The starting design was an antibody Fv against a polyhydroxyalkanoic acid system protein, with each chain numbered sequentially.

Target: MSVIDVHRAHSLDKAHAREAAETLAQDLSRQFDVNYQWEGDVLRFKRSGVRGQLTIDHNDLHIHLELGMLLRPFKSRIEQEIHSQLDQIIQA

Starting design: VH: QVQLVQSGAEVKKPGASVKVSCKAFGYNLSLYLIHWVRQAPGQGLEWVGWIFWDTGQTNYAQKFQGRVTMTRDTSISTAYMELSRLRSDDTAVYYCARSKLLRSAIDIWGQGTMVTVSS VL: DIQMTQSPSSVSASVGDRVTIACRASESVGGNLNWYQQRPGKAPQLLIYAKNNLYSGVPSRFSGSGSGTDFTLTINSLQPEDFATYYCQQFYQLPVTFGGGTKLEIK

Modelled complex:
């Protein structure tokens, strides 16, 4: 099982953090062709070969993705893209 | 308009090699797989392999291991398939096609390139 | 390798008919089953992806169903442009494999 585990600090209030998480989820959905749905303060991603979640904490965004066998060779490039999307959405 | 445009038909003798090109117009291929699929006359579709656009990583169907090489040149948005030691049962239309890295489906296909292997 | 078996290999039908085409995988492919249409002399075109999702621009008379090993493509109210060969394809594991095709002919 290949796992991508990314944390990104933020200083947004809850409403703006949730909006940023939704924007990220939309971008990842478009880039990776995955569906997502909110379950409370957790965004769940599912697609055959990918399962994961985005968790919003007061000052942290946590992305956890589990990659199936077909996608394991591409883990580094997928992780790189997630960091790139976070850089665009979360300002320092 | 998104297109994959392939090189023209080829006629080859047994034992020769062929290199087919596939040029992408109208889009960025980042995070795409480029597949090659062939179809012998009157027959079904047969997957030859893929190349990951971003890194050049390949995966070939076992039947073609050692005879096929897939490459790409990102500067001209072109993928290539080279098949060596041709034999008559390699006569087919060869398609290039794309899928997003995580999508399980091939959405855009080239027009196909007929490769005829005859003595 | 996962073998994909389509049935029937051919079917004759009239404009307006309802047609179903079956695809069976030799082992479970979950929902990673796609359908393609190939008109004579043309490249294949994606019709349905992930078992039941219509690709952009595909008419609503096409639908897909099934799961695991057994899948169905249904065409409601055939149109003249629907006479073609249809292929299923799994993308669950390598190598990628296609069904043998189902040729839909005008009666």
């Amino acid at each position: 099982m290949s796992v991508i585990d990314v944390h990104r600090a933020h200083s947004l209030d809850k409403a703006h953090a949730r909006e940023a998480a939704e924007t990220l989820a939309q971008d990842l959905s478009r880039q990776f062709d995955v569906n997502y749905q909110w379950e409370g303060d957790v965004l769940r991603f599912k697609r055959s070969g990918v399962r994961g979640q985005l968790t919003i904490d007061h000052n942290d965004l946590h992305i956890h993705l589990e990659l199936g066998m077909l996608l394991r060779p591409f883990k580094s490039r997928i992780e790189q893209e997630i960091h790139s999307q976070l850089d665009q959405i979360i300002q320092a | 308009q998104v297109q994959l445009v392939q090189s023209g038909a080829e006629v080859k003798k047994p034992g020769a090699s062929v290199k087919v090109s596939c040029k992408a117009f109208g889009y960025n291929l980042s995070l795409y797989l480029i597949h090659w699929v062939r179809q012998a006359p009157g027959q079904g579709l047969e997957w030859v392999g893929w190349i990951f656009w971003d890194t050049g990583q390949t995966n070939y169907a076992q039947k073609f291991q050692g005879r096929v090489t897939m490459t790409r040149d990102t500067s001209i948005s072109t993928a290539y398939m080279e098949l060596s030691r041709l034999r008559s049962d390699d006569t087919a239309v060869y398609y290039c096609a794309r899928s997003k890295l995580l999508r399980s489906a091939i959405d855009i296909w080239g027009q196909g390139t007929m490769v005829t292997v005859s003595s | 390798d996962i073998q994909m078996t389509q049935s029937p290999s051919s079917v004759s039908a009239s404009v307006g008919d309802r047609v179903t085409i079956a695809c069976r995988a030799s082992e479970s492919v979950g929902g990673n089953l796609n359908w393609y249409q190939q008109r004579p002399g043309k490249a294949p075109q994606l019709l349905i992806y992930a078992k039941n999702n219509l690709y952009s621009g595909v008419p609503s008379r096409f639908s897909g169903s099934g799961s695991g090993t057994d899948f169905t493509l249904t065409i409601n109210s055939l149109q003249p442009e629907d006479f073609a060969t249809y292929y299923c394809q799994q993308f669950y594991q390598l190598p990628v494999t296609f069904g043998g095709g189902t040729k839909l002919e005008i009666k």

All structures and binding changes were computed, and none was checked by experiment.

Heavy-chain Leu33, Trp50, Phe52 and Leu101 surrounded target Phe74, while heavy-chain Ser30, Leu31 and Asp54 met Arg77 on a target helix. In CDR-H3, heavy-chain Lys100 hydrogen-bonded to the backbone of target Arg30, and heavy-chain Arg103 formed a salt bridge with target Asp33. Light-chain Phe91 and Leu94 covered target Leu70. Each design was compared with the baseline, the best design up to that point.

## Design 1: L31T

Heavy-chain L31T produced far looser predicted binding than the baseline. This CDR-H1 leucine had rested against target Phe32, Arg77 and Glu81, which the shorter, more polar threonine probably covered poorly. No reliable pose emerged to check this.

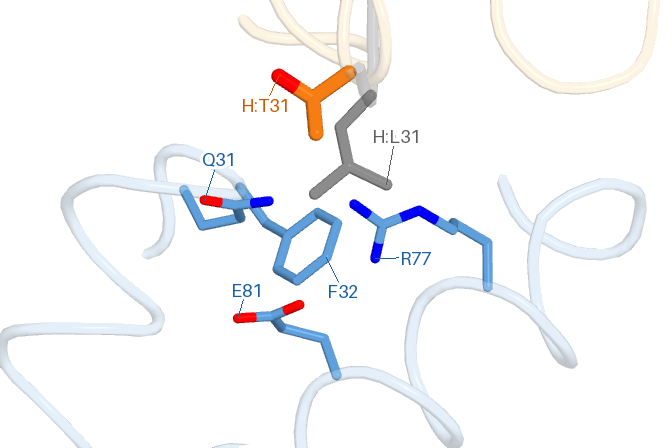
Heavy-chain L31T near target Phe32, Arg77 and Glu81, with the old side chain gray, the new one orange and target residues blue. In every panel, a dashed line is a polar contact in that particular model; a bond that most other predictions lack is treated as absent in the text.

## Design 2: R103P

For heavy-chain R103P, the predicted call was enhanced binding, and it became the baseline. Proline made no lasting contact, giving up the salt bridge to target Asp33, and heavy-chain Leu102 lost its backbone hydrogen bond to target Arg47. Heavy-chain Gln57 gained packing against target Pro73, which hardly explains the improvement. Proline may have stiffened CDR-H3 in a useful shape.

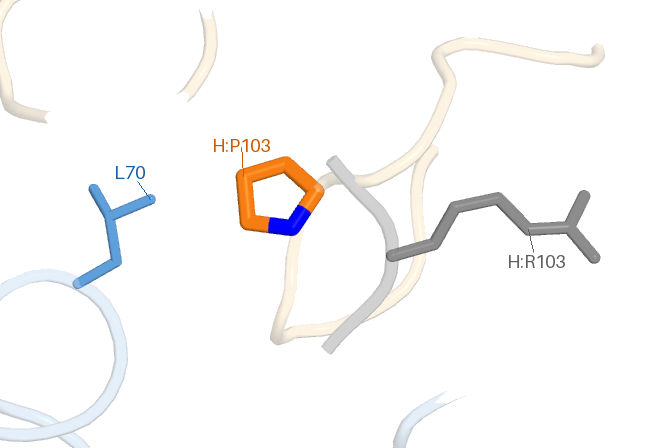
Heavy-chain R103P with target Leu70, the old binder overlaid on the new pose.

## Design 3: L101F

Benchmarked against the baseline, heavy-chain L101F ranked far lower for predicted binding. The ring kept leucine's contacts with target Phe74 and Ile78 but traded Leu71 for Phe32, and heavy-chain Gln57 lost its hydrogen bond to the target Pro73 backbone. This hydrophobic patch seemed to suit leucine's shape better.

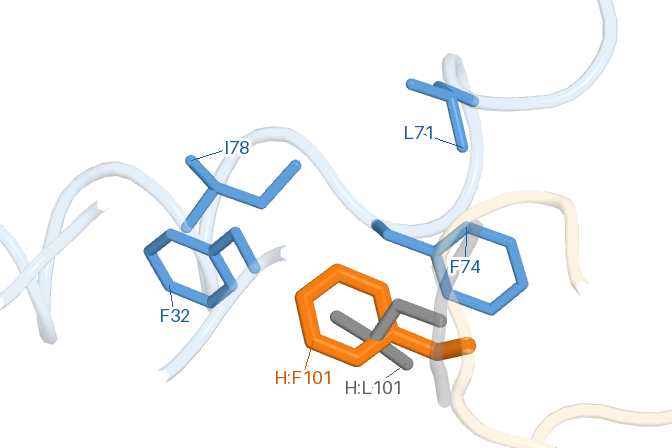
Heavy-chain L101F among target Phe32, Leu71, Phe74 and Ile78.

## Design 4: F52L and Q57M

The binder bearing heavy-chain F52L and Q57M was predicted to stick worse than the baseline. In CDR-H2, leucine still reached target Phe74 and Arg77, while methionine lay against target Pro73 and Phe74 without glutamine's hydrogen bond. Losing either the ring or that bond could have been responsible.

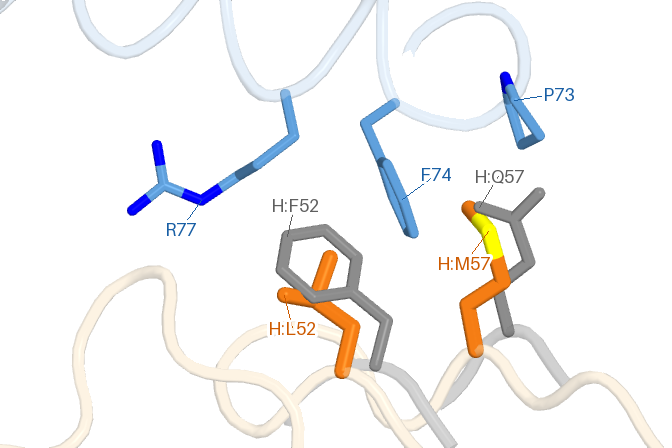
Heavy-chain F52L and Q57M beside target Pro73, Phe74 and Arg77.

## Design 5: L31F and L33F

Heavy-chain L31F with L33F gave looser modelled binding than the baseline. Heavy-chain Phe31 gained target Phe32 and Ile78 while leaving Gln31, and heavy-chain Phe33 stayed on target Phe74. Heavy-chain Gln57 shifted from target Pro73 to Phe74, suggesting that the added bulk disturbed the fit.

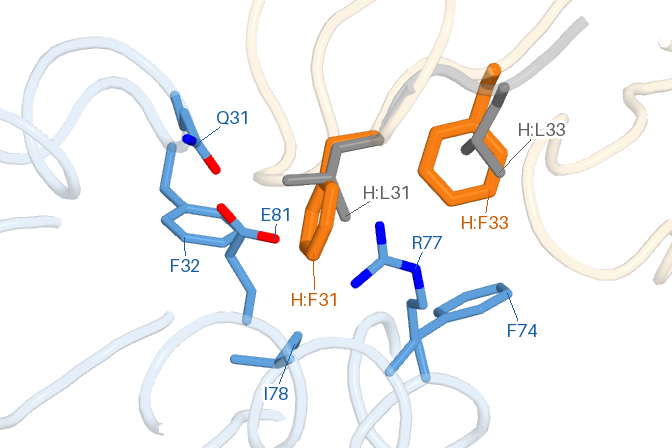
Heavy-chain L31F and L33F with target Phe32, Phe74, Arg77 and Ile78.

## Design 6: L31N and K100Y

The prediction for heavy-chain L31N with K100Y was greatly reduced binding. Leucine had touched target Gln31, Arg77 and Glu81, and lysine had bonded to the target Arg30 backbone. The variant could not be placed with confidence, leaving each substitution's share unclear.

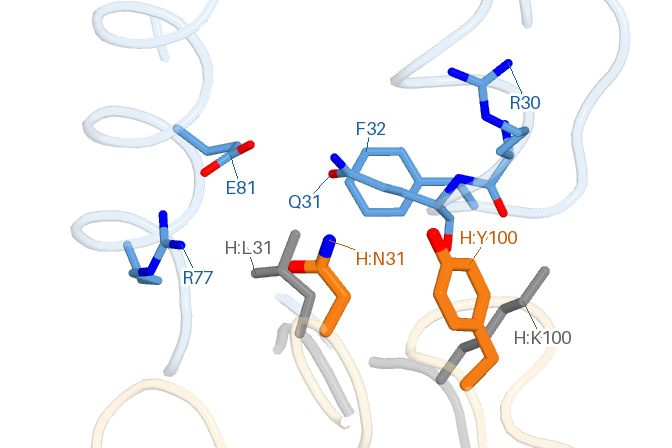
Heavy-chain L31N and K100Y overlaid on the earlier pose, near target Arg30, Gln31, Arg77 and Glu81.

## Design 7: K100W

Heavy-chain K100W ranked far below the baseline for computed binding and yielded no dependable pose. A slender, flexible lysine could offer its amine to the target Arg30 backbone, whereas a bulky indole probably could not fit the same way.

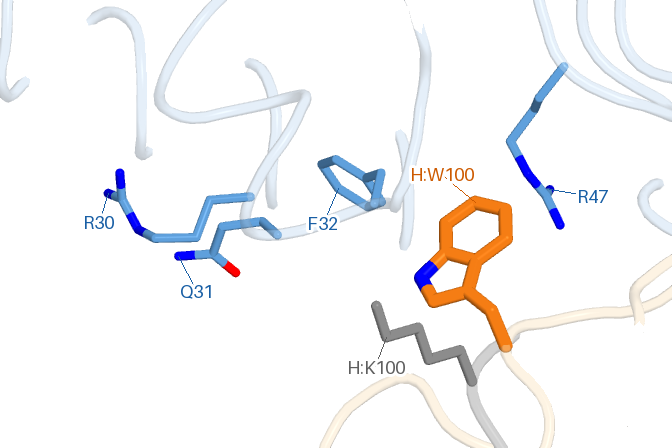
Heavy-chain K100W with target Arg30, Gln31, Phe32 and Arg47.

## Design 8: W50I and L101Y

With heavy-chain W50I and L101Y, the binder was expected to hold the target far worse than the baseline. Both original residues had touched target Phe74, and the leucine also reached Leu71 and Ile78. The new pose was uncertain, but removing a broad ring or burying a hydroxyl could each have spoiled this hydrophobic cluster.

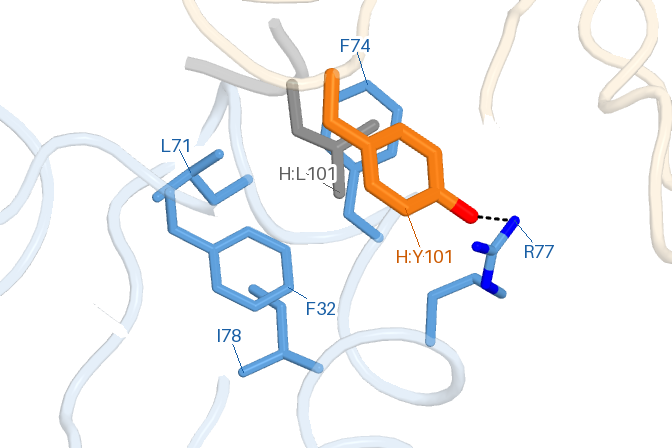
Heavy-chain L101Y among target Leu71, Phe74 and Ile78.

## Design 9: A50E

Light-chain A50E produced tighter predicted binding and joined heavy-chain R103P in the baseline. Alanine in CDR-L2 had made no consistent contact, whereas glutamate formed a salt bridge with Arg47 on a target strand. That charge pairing plausibly outweighed the lost packing between heavy-chain Gln57 and target Pro73.

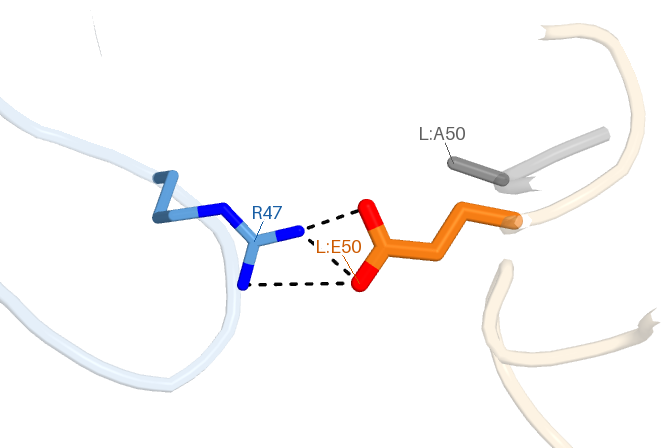
Light-chain A50E beside target Arg47.

## Design 10: I106N and Y92G

For heavy-chain I106N with light-chain Y92G, the computed call was enhanced binding, and both were carried forward. Before and after, the heavy-chain position had no stable target contact and the light-chain position only grazed target Leu70. Heavy-chain Leu102 gained target Leu70 and left Phe32 and Val50. The CDR3 loops may have resettled, but neither substitution could be credited alone.

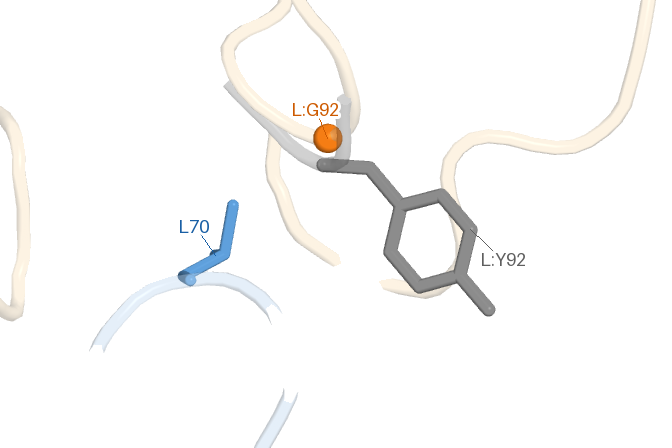
Light-chain Y92G beside target Leu70.

## Design 11: P103A

Against the new baseline, heavy-chain P103A ranked far lower for predicted binding. Proline by now rested on target Asp33, while alanine only brushed Asp33 and Arg47. Heavy-chain Leu102 lost target Gly49 and Leu70, and light-chain Tyr49 lost its hydrogen bond to target Asp33, consistent with proline organizing its surroundings.

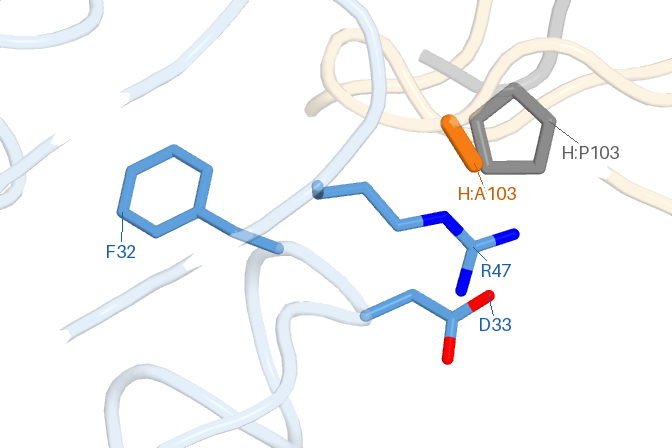
Heavy-chain P103A near target Phe32, Asp33 and Arg47.

## Design 12: P103L

The binder carrying heavy-chain P103L was predicted to stick far worse than the baseline. Leucine scarcely reached target Asp33 and Arg47, and its CDR-H3 neighbours lost contacts with target Gly49, Leu70 and Leu71. With arginine, alanine and leucine all trailing proline, backbone constraint seemed to matter more than size.

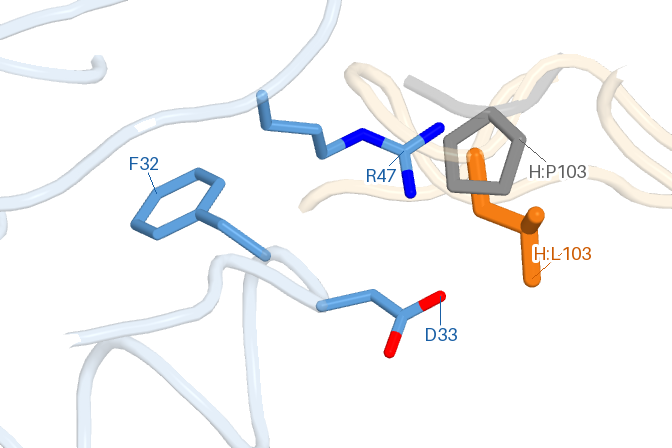
Heavy-chain P103L near target Phe32, Asp33 and Arg47.

## Design 13: Q57M and F91S

Heavy-chain Q57M with light-chain F91S produced roughly equivalent predicted binding, so the baseline stayed. Methionine settled against target Pro73 and Phe74, which glutamine had only skimmed, while serine gave up most of phenylalanine's contact with target Leu70. A gain and a loss may have cancelled, or both may have been small.

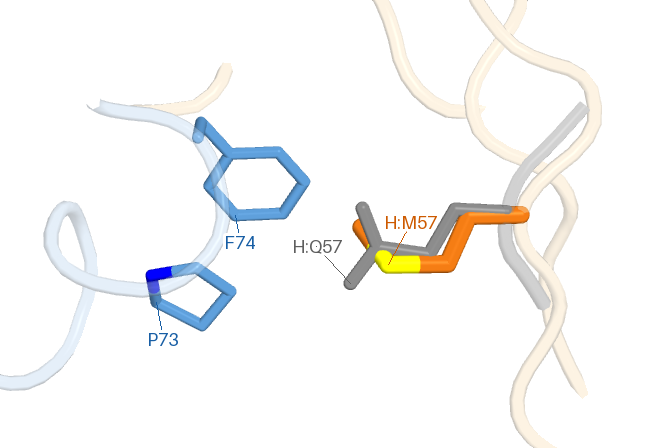
Heavy-chain Q57M beside target Pro73 and Phe74.

## Design 14: F52L and Q57M

Heavy-chain F52L and Q57M recurred on the current baseline, and the prediction was reduced binding. Methionine again met target Pro73 and Phe74, but leucine kept only Phe74, losing Arg77. Since Q57M had appeared in a neutral pair, F52L was the likelier cause, though it was never tested alone.

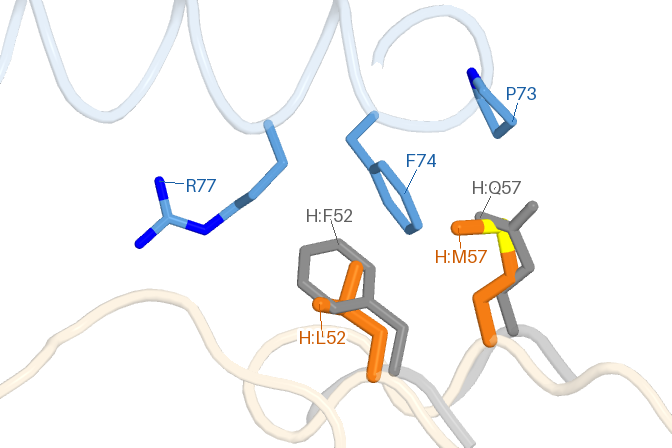
Heavy-chain F52L and Q57M with target Pro73, Phe74 and Arg77.

## Design 15: S30M and Y49R

Heavy-chain S30M with light-chain Y49R ranked below the baseline for modelled binding. Methionine lost serine's hydrogen bond to target Arg77. The framework arginine replaced tyrosine's hydrogen bond to target Asp33 with a salt bridge, but sat near the positive target Arg47. The missing serine bond, charge repulsion or both could explain the drop.

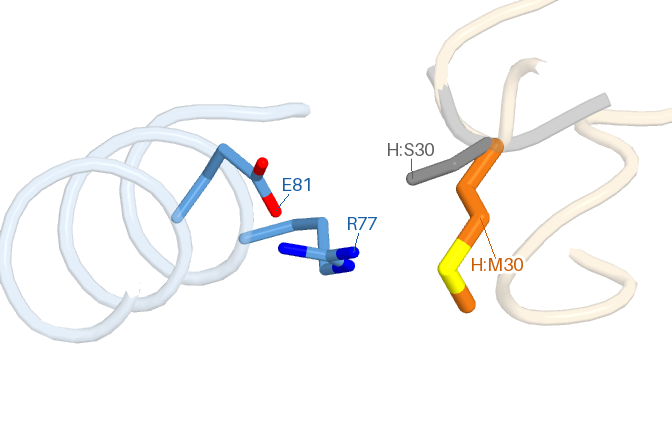
Heavy-chain S30M near target Arg77 and Glu81.

## Design 16: L31F

The binder bearing heavy-chain L31F was expected to stick about as well as the baseline and was not kept. The ring added target Arg77 and Ile78 to leucine's contacts, but heavy-chain Ser30 and Leu101 lost their respective contacts with those residues. This apparent trade hinted that L33F, or the combination, had caused the drop in design 5.

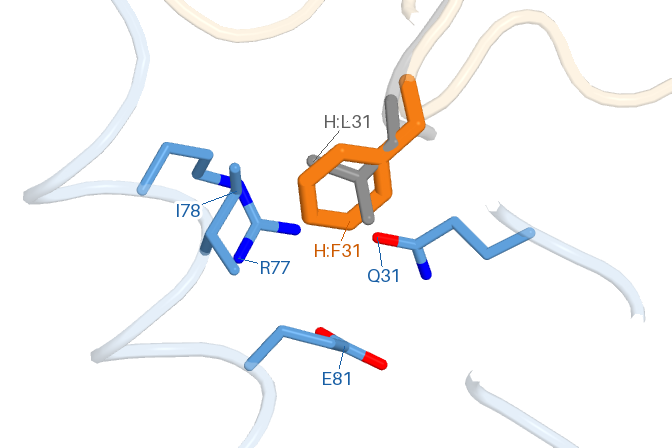
Heavy-chain L31F among target Gln31, Arg77, Ile78 and Glu81.

## The best design and what the predictions favored

Design 10 was best overall, with predicted binding far better than the start. It carried heavy-chain R103P and I106N, and light-chain A50E and Y92G.

Final design: VH: QVQLVQSGAEVKKPGASVKVSCKAFGYNLSLYLIHWVRQAPGQGLEWVGWIFWDTGQTNYAQKFQGRVTMTRDTSISTAYMELSRLRSDDTAVYYCARSKLLPSANDIWGQGTMVTVSS VL: DIQMTQSPSSVSASVGDRVTIACRASESVGGNLNWYQQRPGKAPQLLIYEKNNLYSGVPSRFSGSGSGTDFTLTINSLQPEDFATYYCQQFGQLPVTFGGGTKLEIK

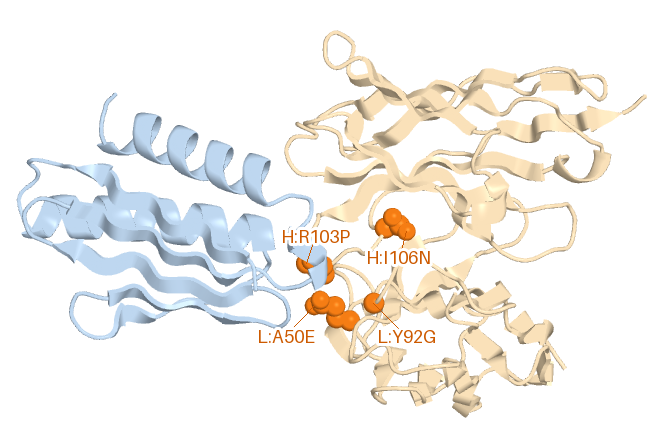
The final complex, with the target pale blue, the binder pale orange and side chains that differ from the start as orange spheres.

The predictions favored a closely fitted hydrophobic cluster around target Phe74, built from heavy-chain Leu33, Trp50, Phe52 and Leu101, with heavy-chain Leu102 covering target Leu70 and Leu71. Heavy-chain position 31 suited a sizeable hydrophobic side chain, either leucine or phenylalanine, and heavy-chain position 103 did best with proline.

Around that core, the favored design matched polar partners: heavy-chain Ser30 and Asp54 with target Arg77, heavy-chain Lys100 with the target Arg30 backbone, light-chain Tyr49 with target Asp33, and an acidic light-chain Glu50 with target Arg47.

In the heavy chain, the predictions argued against small polar residues at 31, aromatic rings at 100 or 101, and replacing Pro103. Less certainly, because the evidence came from paired substitutions, they disfavored shrinking heavy-chain Trp50 or Phe52, enlarging heavy-chain Leu33, and placing positive charge beside target Arg47.